A minibinder against exodeoxyribonuclease III from Araneus ventricosus

The starting design was a 64-residue minibinder modelled against exodeoxyribonuclease III from Araneus ventricosus. All structures and effects here came from prediction, and real binding may differ.

Target: MLNSANPENKIKTLHSLNIVFWNANGVRNRSADIRNFLEEHSPDIFLIQETKLRPEINFSIPNYDVYRTDRPQRNNAPIKGGGTGILIKKSLPHHHIPPPQFHSSEATSISLNLTNKDPFTVTSIYIPLDTDPTLYTLGLETLIQLGPNPIICGDFNAQH

Starting design: MSIELITIDLDDEDGEVTNESLDGDDDVNALVIPMPRGRKLILLGATPEQRELLEELARREASR

Structure prediction before any mutation:
């Protein structure tokens, strides 16, 4: 039992960053599956597409901070998916980046602040199938400019 | 394909990126695009067509 008391008090330096990307098609009934996955693989960051969570639904995972952007109930086409999320280990230094209102894509962004490294900006984004290509470009340029090391994950739906 | 693991090597230099599918196809969906000052843009889940667009955007940023 001495095998667990190692140098956790001095090291916040990562040598690798493990990111899991998952298009969930709904997470409300999958908390146990997600928890089991996180226990087995323990990724640093877990990016979720199509969470399909209404704002009043609580979704929390032990040892992870959960950031999400839910699709509001504005149109009659809510079944086309929606909602993005980022789970990140509480032990990793990070900050939430609120997306600007004029970006209608569903994006969740954080800044990951690793010791002695430029920050990584991690974005989970869902871009609807009918998005104008010009809006694709403007949205992506904005995400690239959030920080010096952008990581952009999403279903970009190029269709055809 | 529902779950993909991406590993980014943080020990400087090239920031090697590897990936594996945890469930489903063996396709690799991570793209690493060079940025100024030795940094990288890492894109996950982009189709080949989207990758071309994103590479063009990254080249513009690299020329800054």
């Amino acid at each position: 039992m001495l095998n667990s008391a190692n140098p956790e008090n001095k090291i916040k330096t990562l040598h690798s960053l493990n990111i899991v990307f998952w298009n969930a098609n709904g997470v409300r009934n999958r908390s146990a599956d997600i928890r089991n996955f996180l226990e087995e693989h323990s990724p640093d960051i877990f990016l979720i597409q199509e969470t399909k969570l209404r704002p009043e639904i609580n979704f929390s995972i032990p040892n992870y901070d959960v950031y999400r952007t839910d699709r509001p109930q504005r149109n009659n086409a809510p079944i086309k998916g929606g909602g993005t999320g980022i789970l990140i280990k509480k032990s990793l230094p990070h900050h939430h980046i609120p997306p600007p209102q004029f970006h209608s894509s569903e994006a969740t962004s954080i800044s990951l602040n690793l010791t002695n490294k430029d920050p990584f900006t991690v974005t989970s984004i869902y871009i609807p199938l009918d998005t104008d290509p010009t809006l694709y470009t403007l949205g992506l340029e904005t995400l690239i400019q959030l920080g010096p090391n952008p990581i952009i994950c999403g279903d970009f739906n190029a269709q055809h | 394909m529902s779950i993909e693991l991406i590993t980014i090597d943080l020990d400087d230099e090239d920031g090697e990126v590897t990936n594996e599918s945890l469930d489903g196809d063996d396709d690799v969906n991570a793209l690493v695009i060079p940025m100024p000052r030795g940094r990288k843009l890492i894109l996950l889940g982009a189709t080949p067509e989207q990758r071309e667009l994103l590479e063009e955007l990254a080249r513009r940023e690299a020329s800054r």

The binder sat on the target by pairing strands. Its first strand ran along target Leu17 to Phe21, and its fourth along target Pro150 to Gly154. Binder Leu10 nestled among target Leu14, Leu17, Leu114 and Phe120, while the binder's helix lay across target Leu140, Glu141 and Ile144. Each round made substitutions in the template, the best binder so far.

1. The opening round changed Asp11 to Glu and Arg39 to Lys. Asp11 had hydrogen-bonded to target His15, and Arg39 had rested against target Pro148 and Asn149. Predicted binding was essentially unchanged, so the template stayed. Both substitutions preserved charge and contacts, and a new salt bridge from Lys39 to target Asp118 brought no evident net benefit.

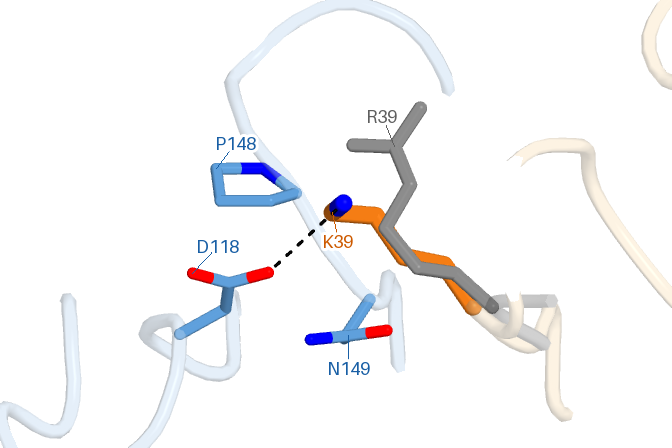
Arg39 to Lys near target Asp118, Pro148 and Asn149, with the old side chain gray, the new one orange and target residues blue. The close-ups each come from a single predicted structure, whose polar contacts are dashed; only those that persist from model to model count as bonds in the text.

2. Next came Ile42 to Val and Leu43 to Phe, fourth-strand residues that had touched target Ile151 and Ile152, respectively. The complex was predicted to be about as stable, and neither was kept. Val42 preserved the strand pairing and Phe43 reached target Phe156, but lost contacts at binder Leu41 and Leu54 may have offset that gain.

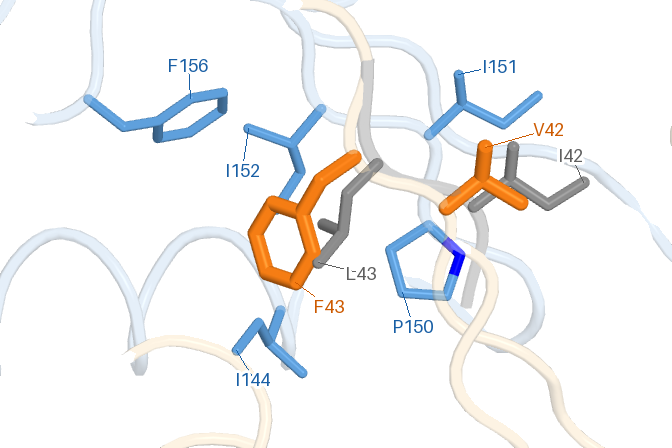
Ile42 to Val and Leu43 to Phe near target Ile151, Ile152 and Phe156.

3. Leu43 to Phe returned, now with Leu44 to Lys. Leu43 had touched target Ile152, while Leu44 had touched target Cys153 and made backbone hydrogen bonds to Ile152 and Gly154. The pair was predicted to stabilize the complex and entered the template. The strand slid by two residues, so Lys44 paired with target Gly154 and Phe156 and lay against Phe21 and Asp155. Phe43 settled among target Ile125, Ile127, Leu140, Ile152 and Phe156. The new register probably let its ring fill this hydrophobic pocket, though neither substitution was tested alone.

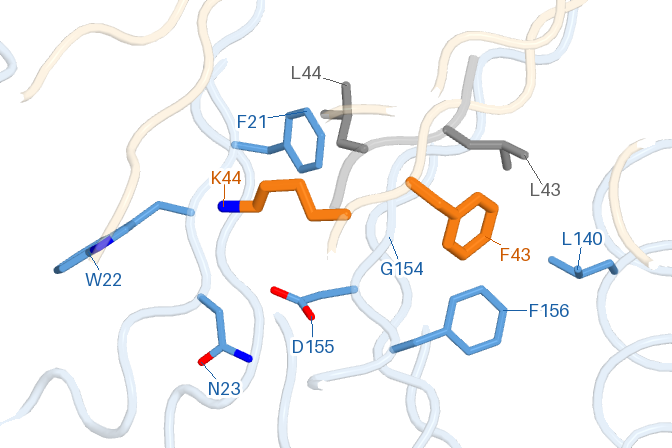
Leu43 to Phe and Leu44 to Lys near target Phe21, Leu140, Asp155 and Phe156, with the old binder laid onto the new pose.

4. In the helix, Gln50 to Pro replaced a residue lying against target Phe156. Predicted binding weakened, and the template stood. Pro50 lost that contact and only grazed target Tyr136. Proline lacks a backbone amide hydrogen, so it may also have disturbed the helix.

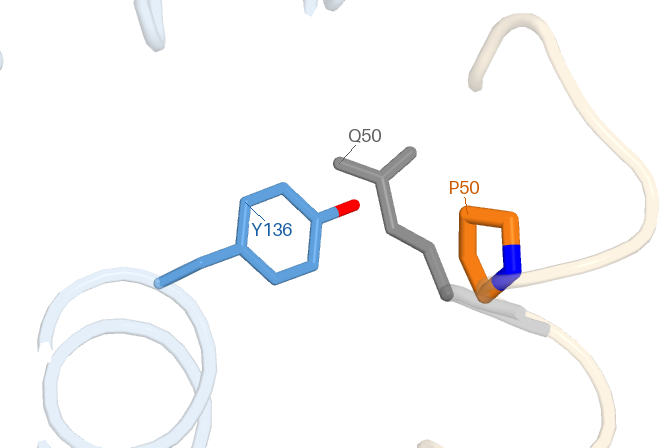
Gln50 to Pro near target Tyr136, with the old binder laid onto the new pose.

5. This round combined Ser2 to Trp, Glu4 to Leu and Ile8 to Phe. Ser2 had hardly reached the target, Glu4 had lain against target Phe21, and Ile8 against target Leu17 and Ile151. The set was predicted to destabilize the complex greatly and was dropped. Trp2 gained hydrogen bonds to target Asn23 and Asp155, but Leu4 and Phe8 lost their packing on target Phe21 and Leu17. Snug packing along the strand may have mattered more than new contacts at its tip.

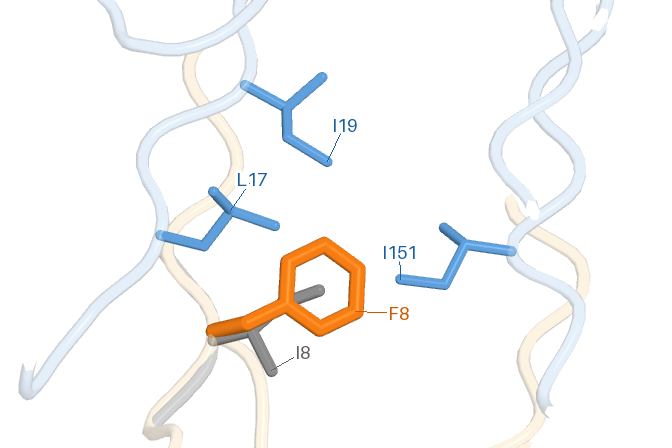
Ile8 to Phe near target Leu17, Ile19 and Ile151.

6. Ala30 to Gly removed a loop methyl group that had touched target Phe21. Predicted binding was weaker, so alanine stayed. Glycine made no lasting target contact, and probably loosened the loop too.

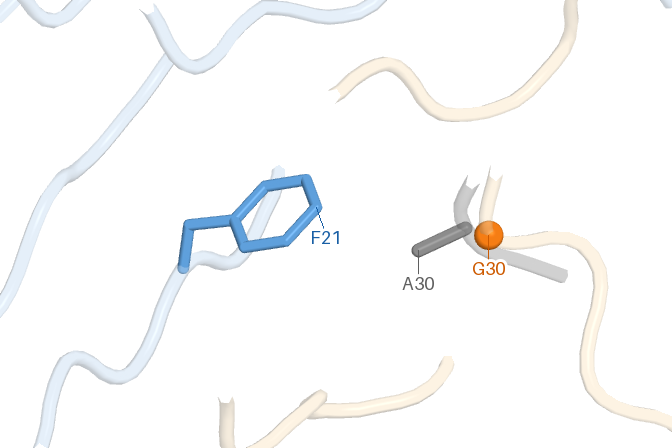
Ala30 to Gly beside target Phe21.

7. Glu4 to Asp was paired with Leu41 to Ile. Glu4 had contacted target Phe21, and Leu41 target Ile144 and Ile152. Together they were predicted to destabilize the complex and were discarded. Asp4 kept its contacts, but Ile41 and neighbouring binder Phe43 both lost target Ile152. Branching close to the backbone may have fitted poorly at position 41.

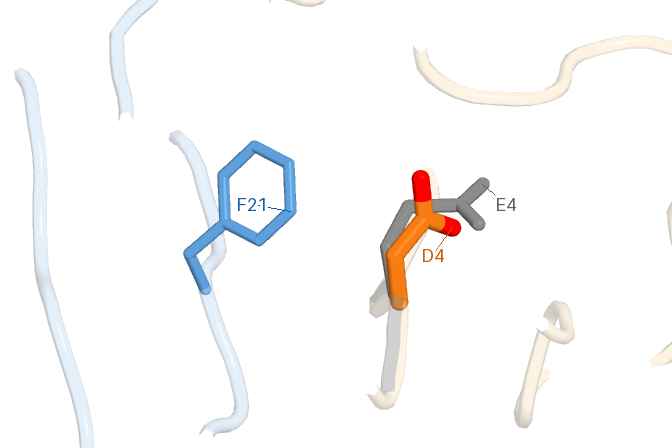
Glu4 to Asp beside target Phe21.

8. Three substitutions followed: Ile3 to Met, Arg39 to Ser and Ala46 to Pro. Ile3 had touched target Trp22 and Phe37, Arg39 target Asn149 and Pro150, and Ala46 target Phe156. Predicted binding grew stronger, and all three joined the template. Ser39 and Pro46 kept the same partners, while Met3 additionally reached target Val20 and Phe46. Its flexible chain plausibly suited this aromatic patch, although proline could also have helped by stiffening its loop.

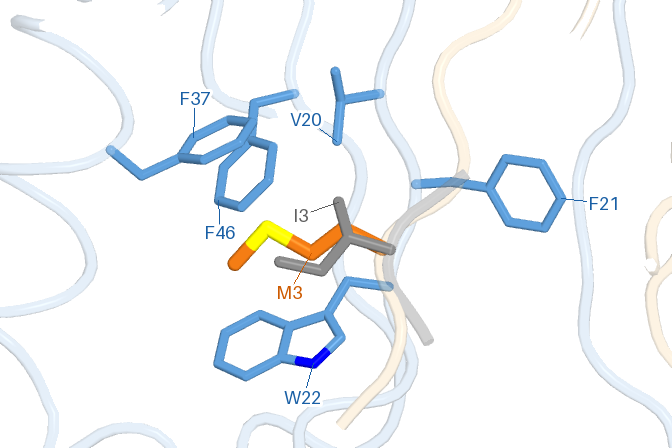
Ile3 to Met among target Val20, Trp22, Phe37 and Phe46.

9. Met35 to Val and Phe43 to Leu shrank two hydrophobic residues. Met35 had touched target Ile144, and Phe43 had occupied the pocket beside target Phe156. Predicted binding was much weaker, and the template was retained. Val35 only brushed the target, and Leu43 lost target Ile125, Leu140 and Ile152. Both probably left hydrophobic space unfilled.

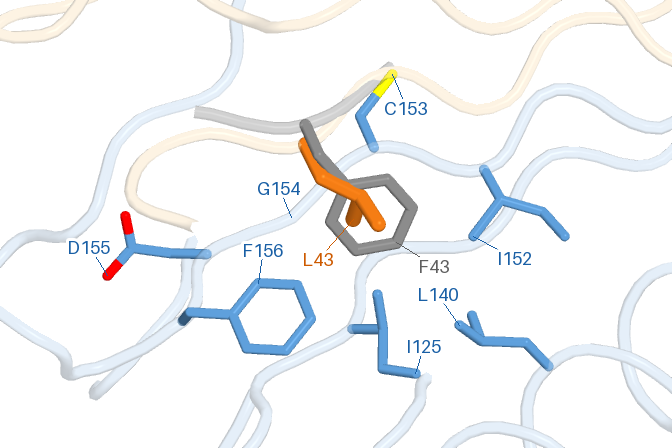
Phe43 to Leu near target Ile125, Leu140, Ile152 and Phe156.

10. Ile6 to Glu altered a first-strand residue that paired with target Ile19 and leaned on target Phe21. It was predicted to destabilize the complex and was not kept. Glu6 held both contacts, but binder Ile8, Leu10 and Asp11 each lost an interaction. A charge in these nonpolar surroundings may have unsettled the strand.

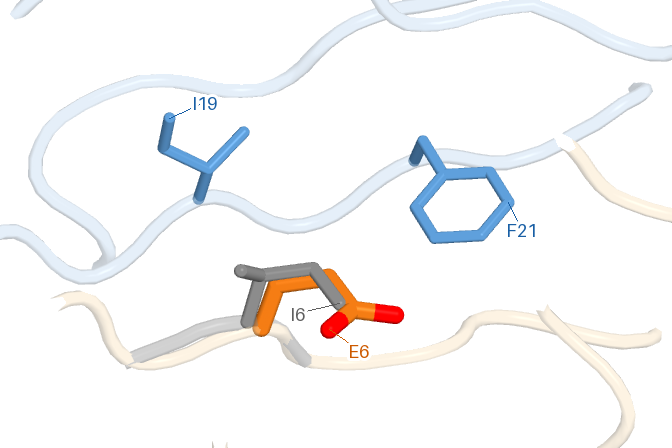
Ile6 to Glu near target Ile19 and Phe21.

11. Ser39 to His came with Gln50 to Phe. Ser39 had touched target Asn149 and Pro150, and Gln50 target Phe156. Predicted binding fell sharply, so both were dropped. Phe50 added target Ile127, Tyr136 and Leu140, while His39 lost target Asn149 and binder Pro46 lost target Phe156. The ring may have crowded its neighbours, but the contacts did not explain so large a decline.

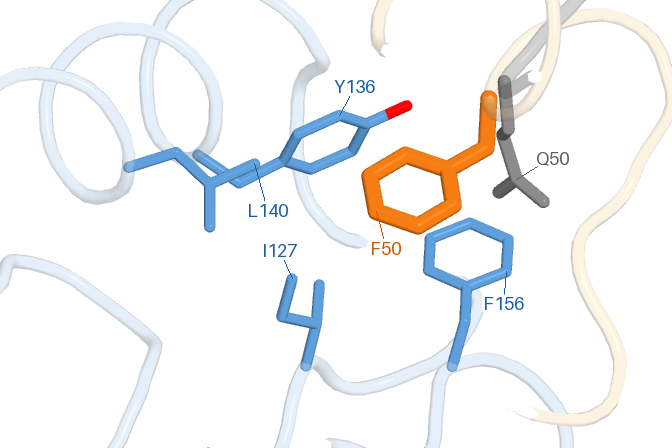
Gln50 to Phe among target Ile127, Tyr136, Leu140 and Phe156.

12. Ile8 to Thr and Leu10 to Lys introduced polar side chains. Ile8 had rested on target Leu17, and Leu10 in the pocket lined by target Leu14, Leu17, Leu114 and Phe120. The pair was predicted to destabilize the complex and was set aside. Thr8 lost its packing, and Lys10 touched only target His15 and Lys117. Strand pairing survived, pointing to lost hydrophobic burial as the likely cost.

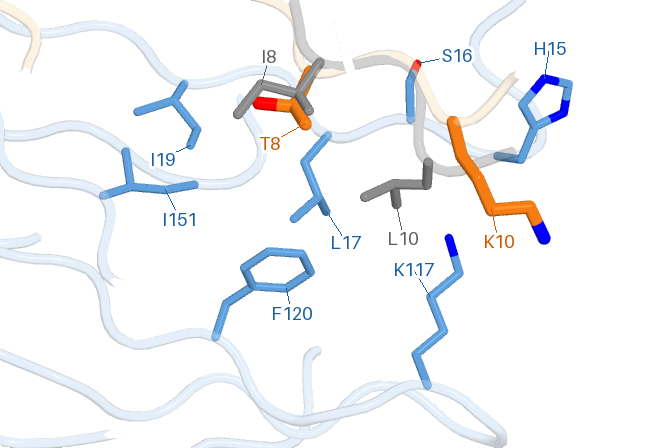
Ile8 to Thr and Leu10 to Lys near target His15, Leu17, Lys117 and Phe120.

13. Glu4 to Gln removed the charge from a residue that packed and backbone-paired with target Phe21. Predicted binding strengthened, and Gln4 entered the template. Unchanged contacts offered no explanation. Perhaps a neutral amide sat more comfortably against the ring while retaining glutamate's reach.

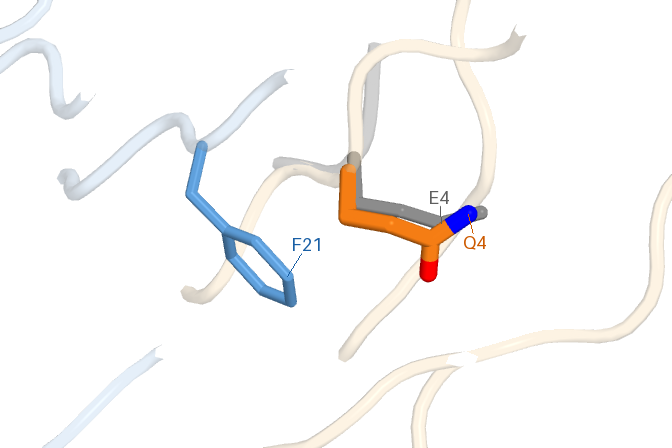
Glu4 to Gln beside target Phe21.

14. Asp11 to Met, Leu22 to Lys and Leu53 to Phe were tried together. Asp11 had hydrogen-bonded to target His15, Leu22 had touched target Phe37, and Leu53 target Pro133 and Tyr136. Predicted binding was weaker, and none was kept. Met11 lost the hydrogen bond, Lys22 brought charge beside target Phe37, and Phe53 traded target Pro133 for Thr137 and Leu140. Any of these could have contributed.

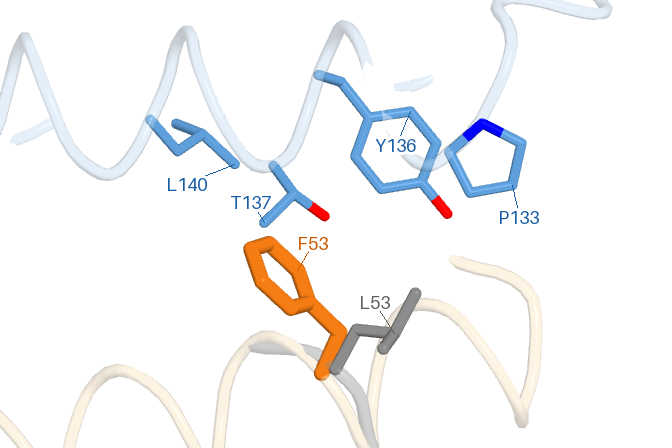
Leu53 to Phe near target Pro133, Tyr136, Thr137 and Leu140.

15. Arg37 to Lys changed a loop residue that only skimmed target Asn149. Predicted binding held level, leaving the template as it was. Lysine was equally peripheral and equally charged, which probably explained the tolerance.

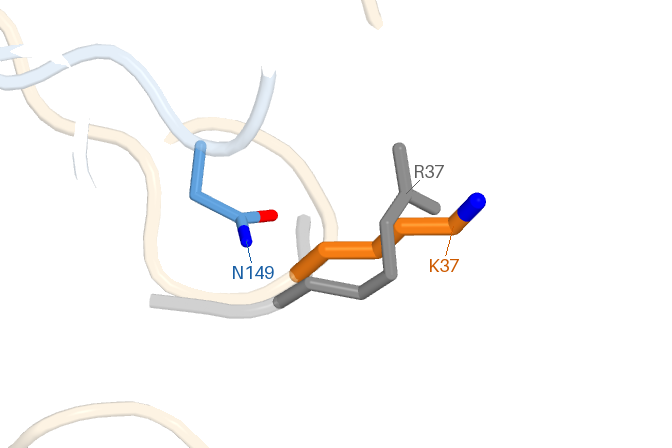
Arg37 to Lys near target Asn149.

16. Asp11 to Leu, on its own, replaced the hydrogen-bond partner of target His15. It was predicted to destabilize the complex, so aspartate remained. Leucine still touched the histidine but could not bond to it. Alongside the glutamate and methionine rounds, this suggested that the hydrogen bond mattered.

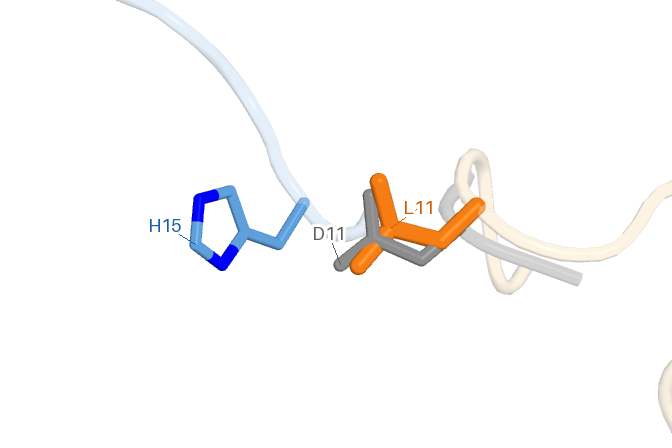
Asp11 to Leu beside target His15.

17. This round combined Ser2 to Ala, Arg37 to Gln and Lys40 to Asp. Ser2 and Arg37 had scarcely met the target, whereas Lys40 had backbone-paired with target Pro150 and Ile152. Predicted binding was far weaker, and all were discarded. Ala2 and Gln37 stayed peripheral and Asp40 kept the pairing, but binder Ser39 lost target Asn149 and binder Phe43 lost target Ile152. Aspartate's low strand propensity or the more negative charge may have contributed, though the cause remained unclear.

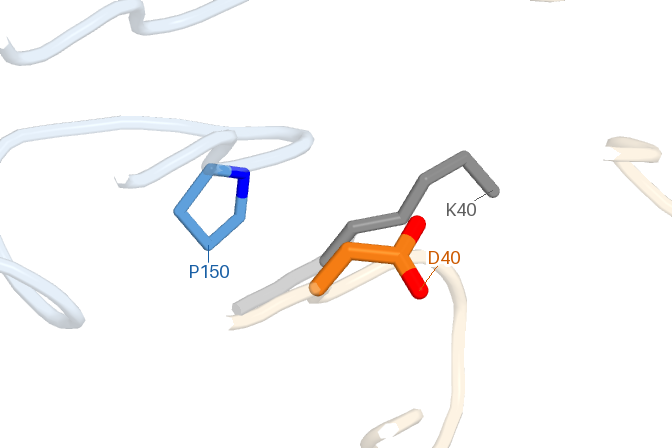
Lys40 to Asp near target Pro150.

The best design came from round 13 and carried Met3, Gln4, Ser39, Phe43, Lys44 and Pro46. Its interface was modelled with confidence, and its predicted binding was far stronger than at the start.

Final design: MSMQLITIDLDDEDGEVTNESLDGDDDVNALVIPMPRGSKLIFKGPTPEQRELLEELARREASR

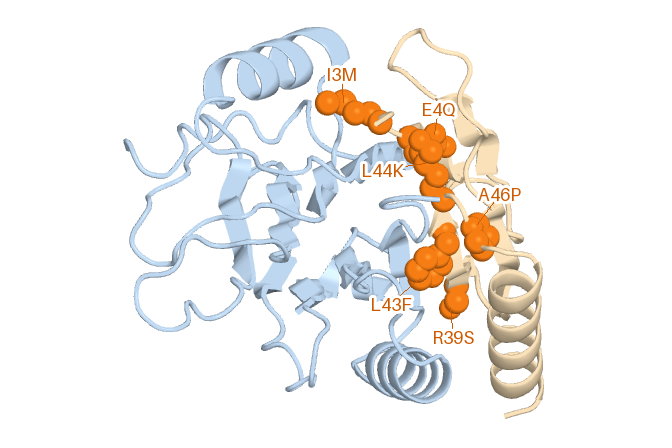
The final complex, with the target pale blue, the binder pale orange and side chains that differ from the start as orange spheres.

Overall, the predictions favored two paired strands: binder residues 4 to 8 along target Leu17 to Phe21, and binder residues 40 to 44 along target Pro150 to Phe156. Hydrophobic side chains anchored them, with Met3 by target Trp22 and Phe37, Ile6 and Ile8 along the strand, Leu10 by target Phe120, Leu41 on target Ile152 and Phe43 by target Leu140 and Phe156. The favored designs also had neutral Gln4 and small Ala30 against target Phe21, Lys44 beside target Asp155, and a hydrogen-bond acceptor at position 11 for target His15. On the helix, Leu57 covered target Leu140 and Ile144, while Arg60 formed a salt bridge with target Glu141.

The predictions disfavored charge at binder position 6, glycine at 30, proline at 50 and nonpolar residues at 11. Less certainly, because these came in combinations, they argued against polar residues at 8 and 10, smaller ones at 35 and 43, aspartate at 40 and bulky rings at 8 and 50.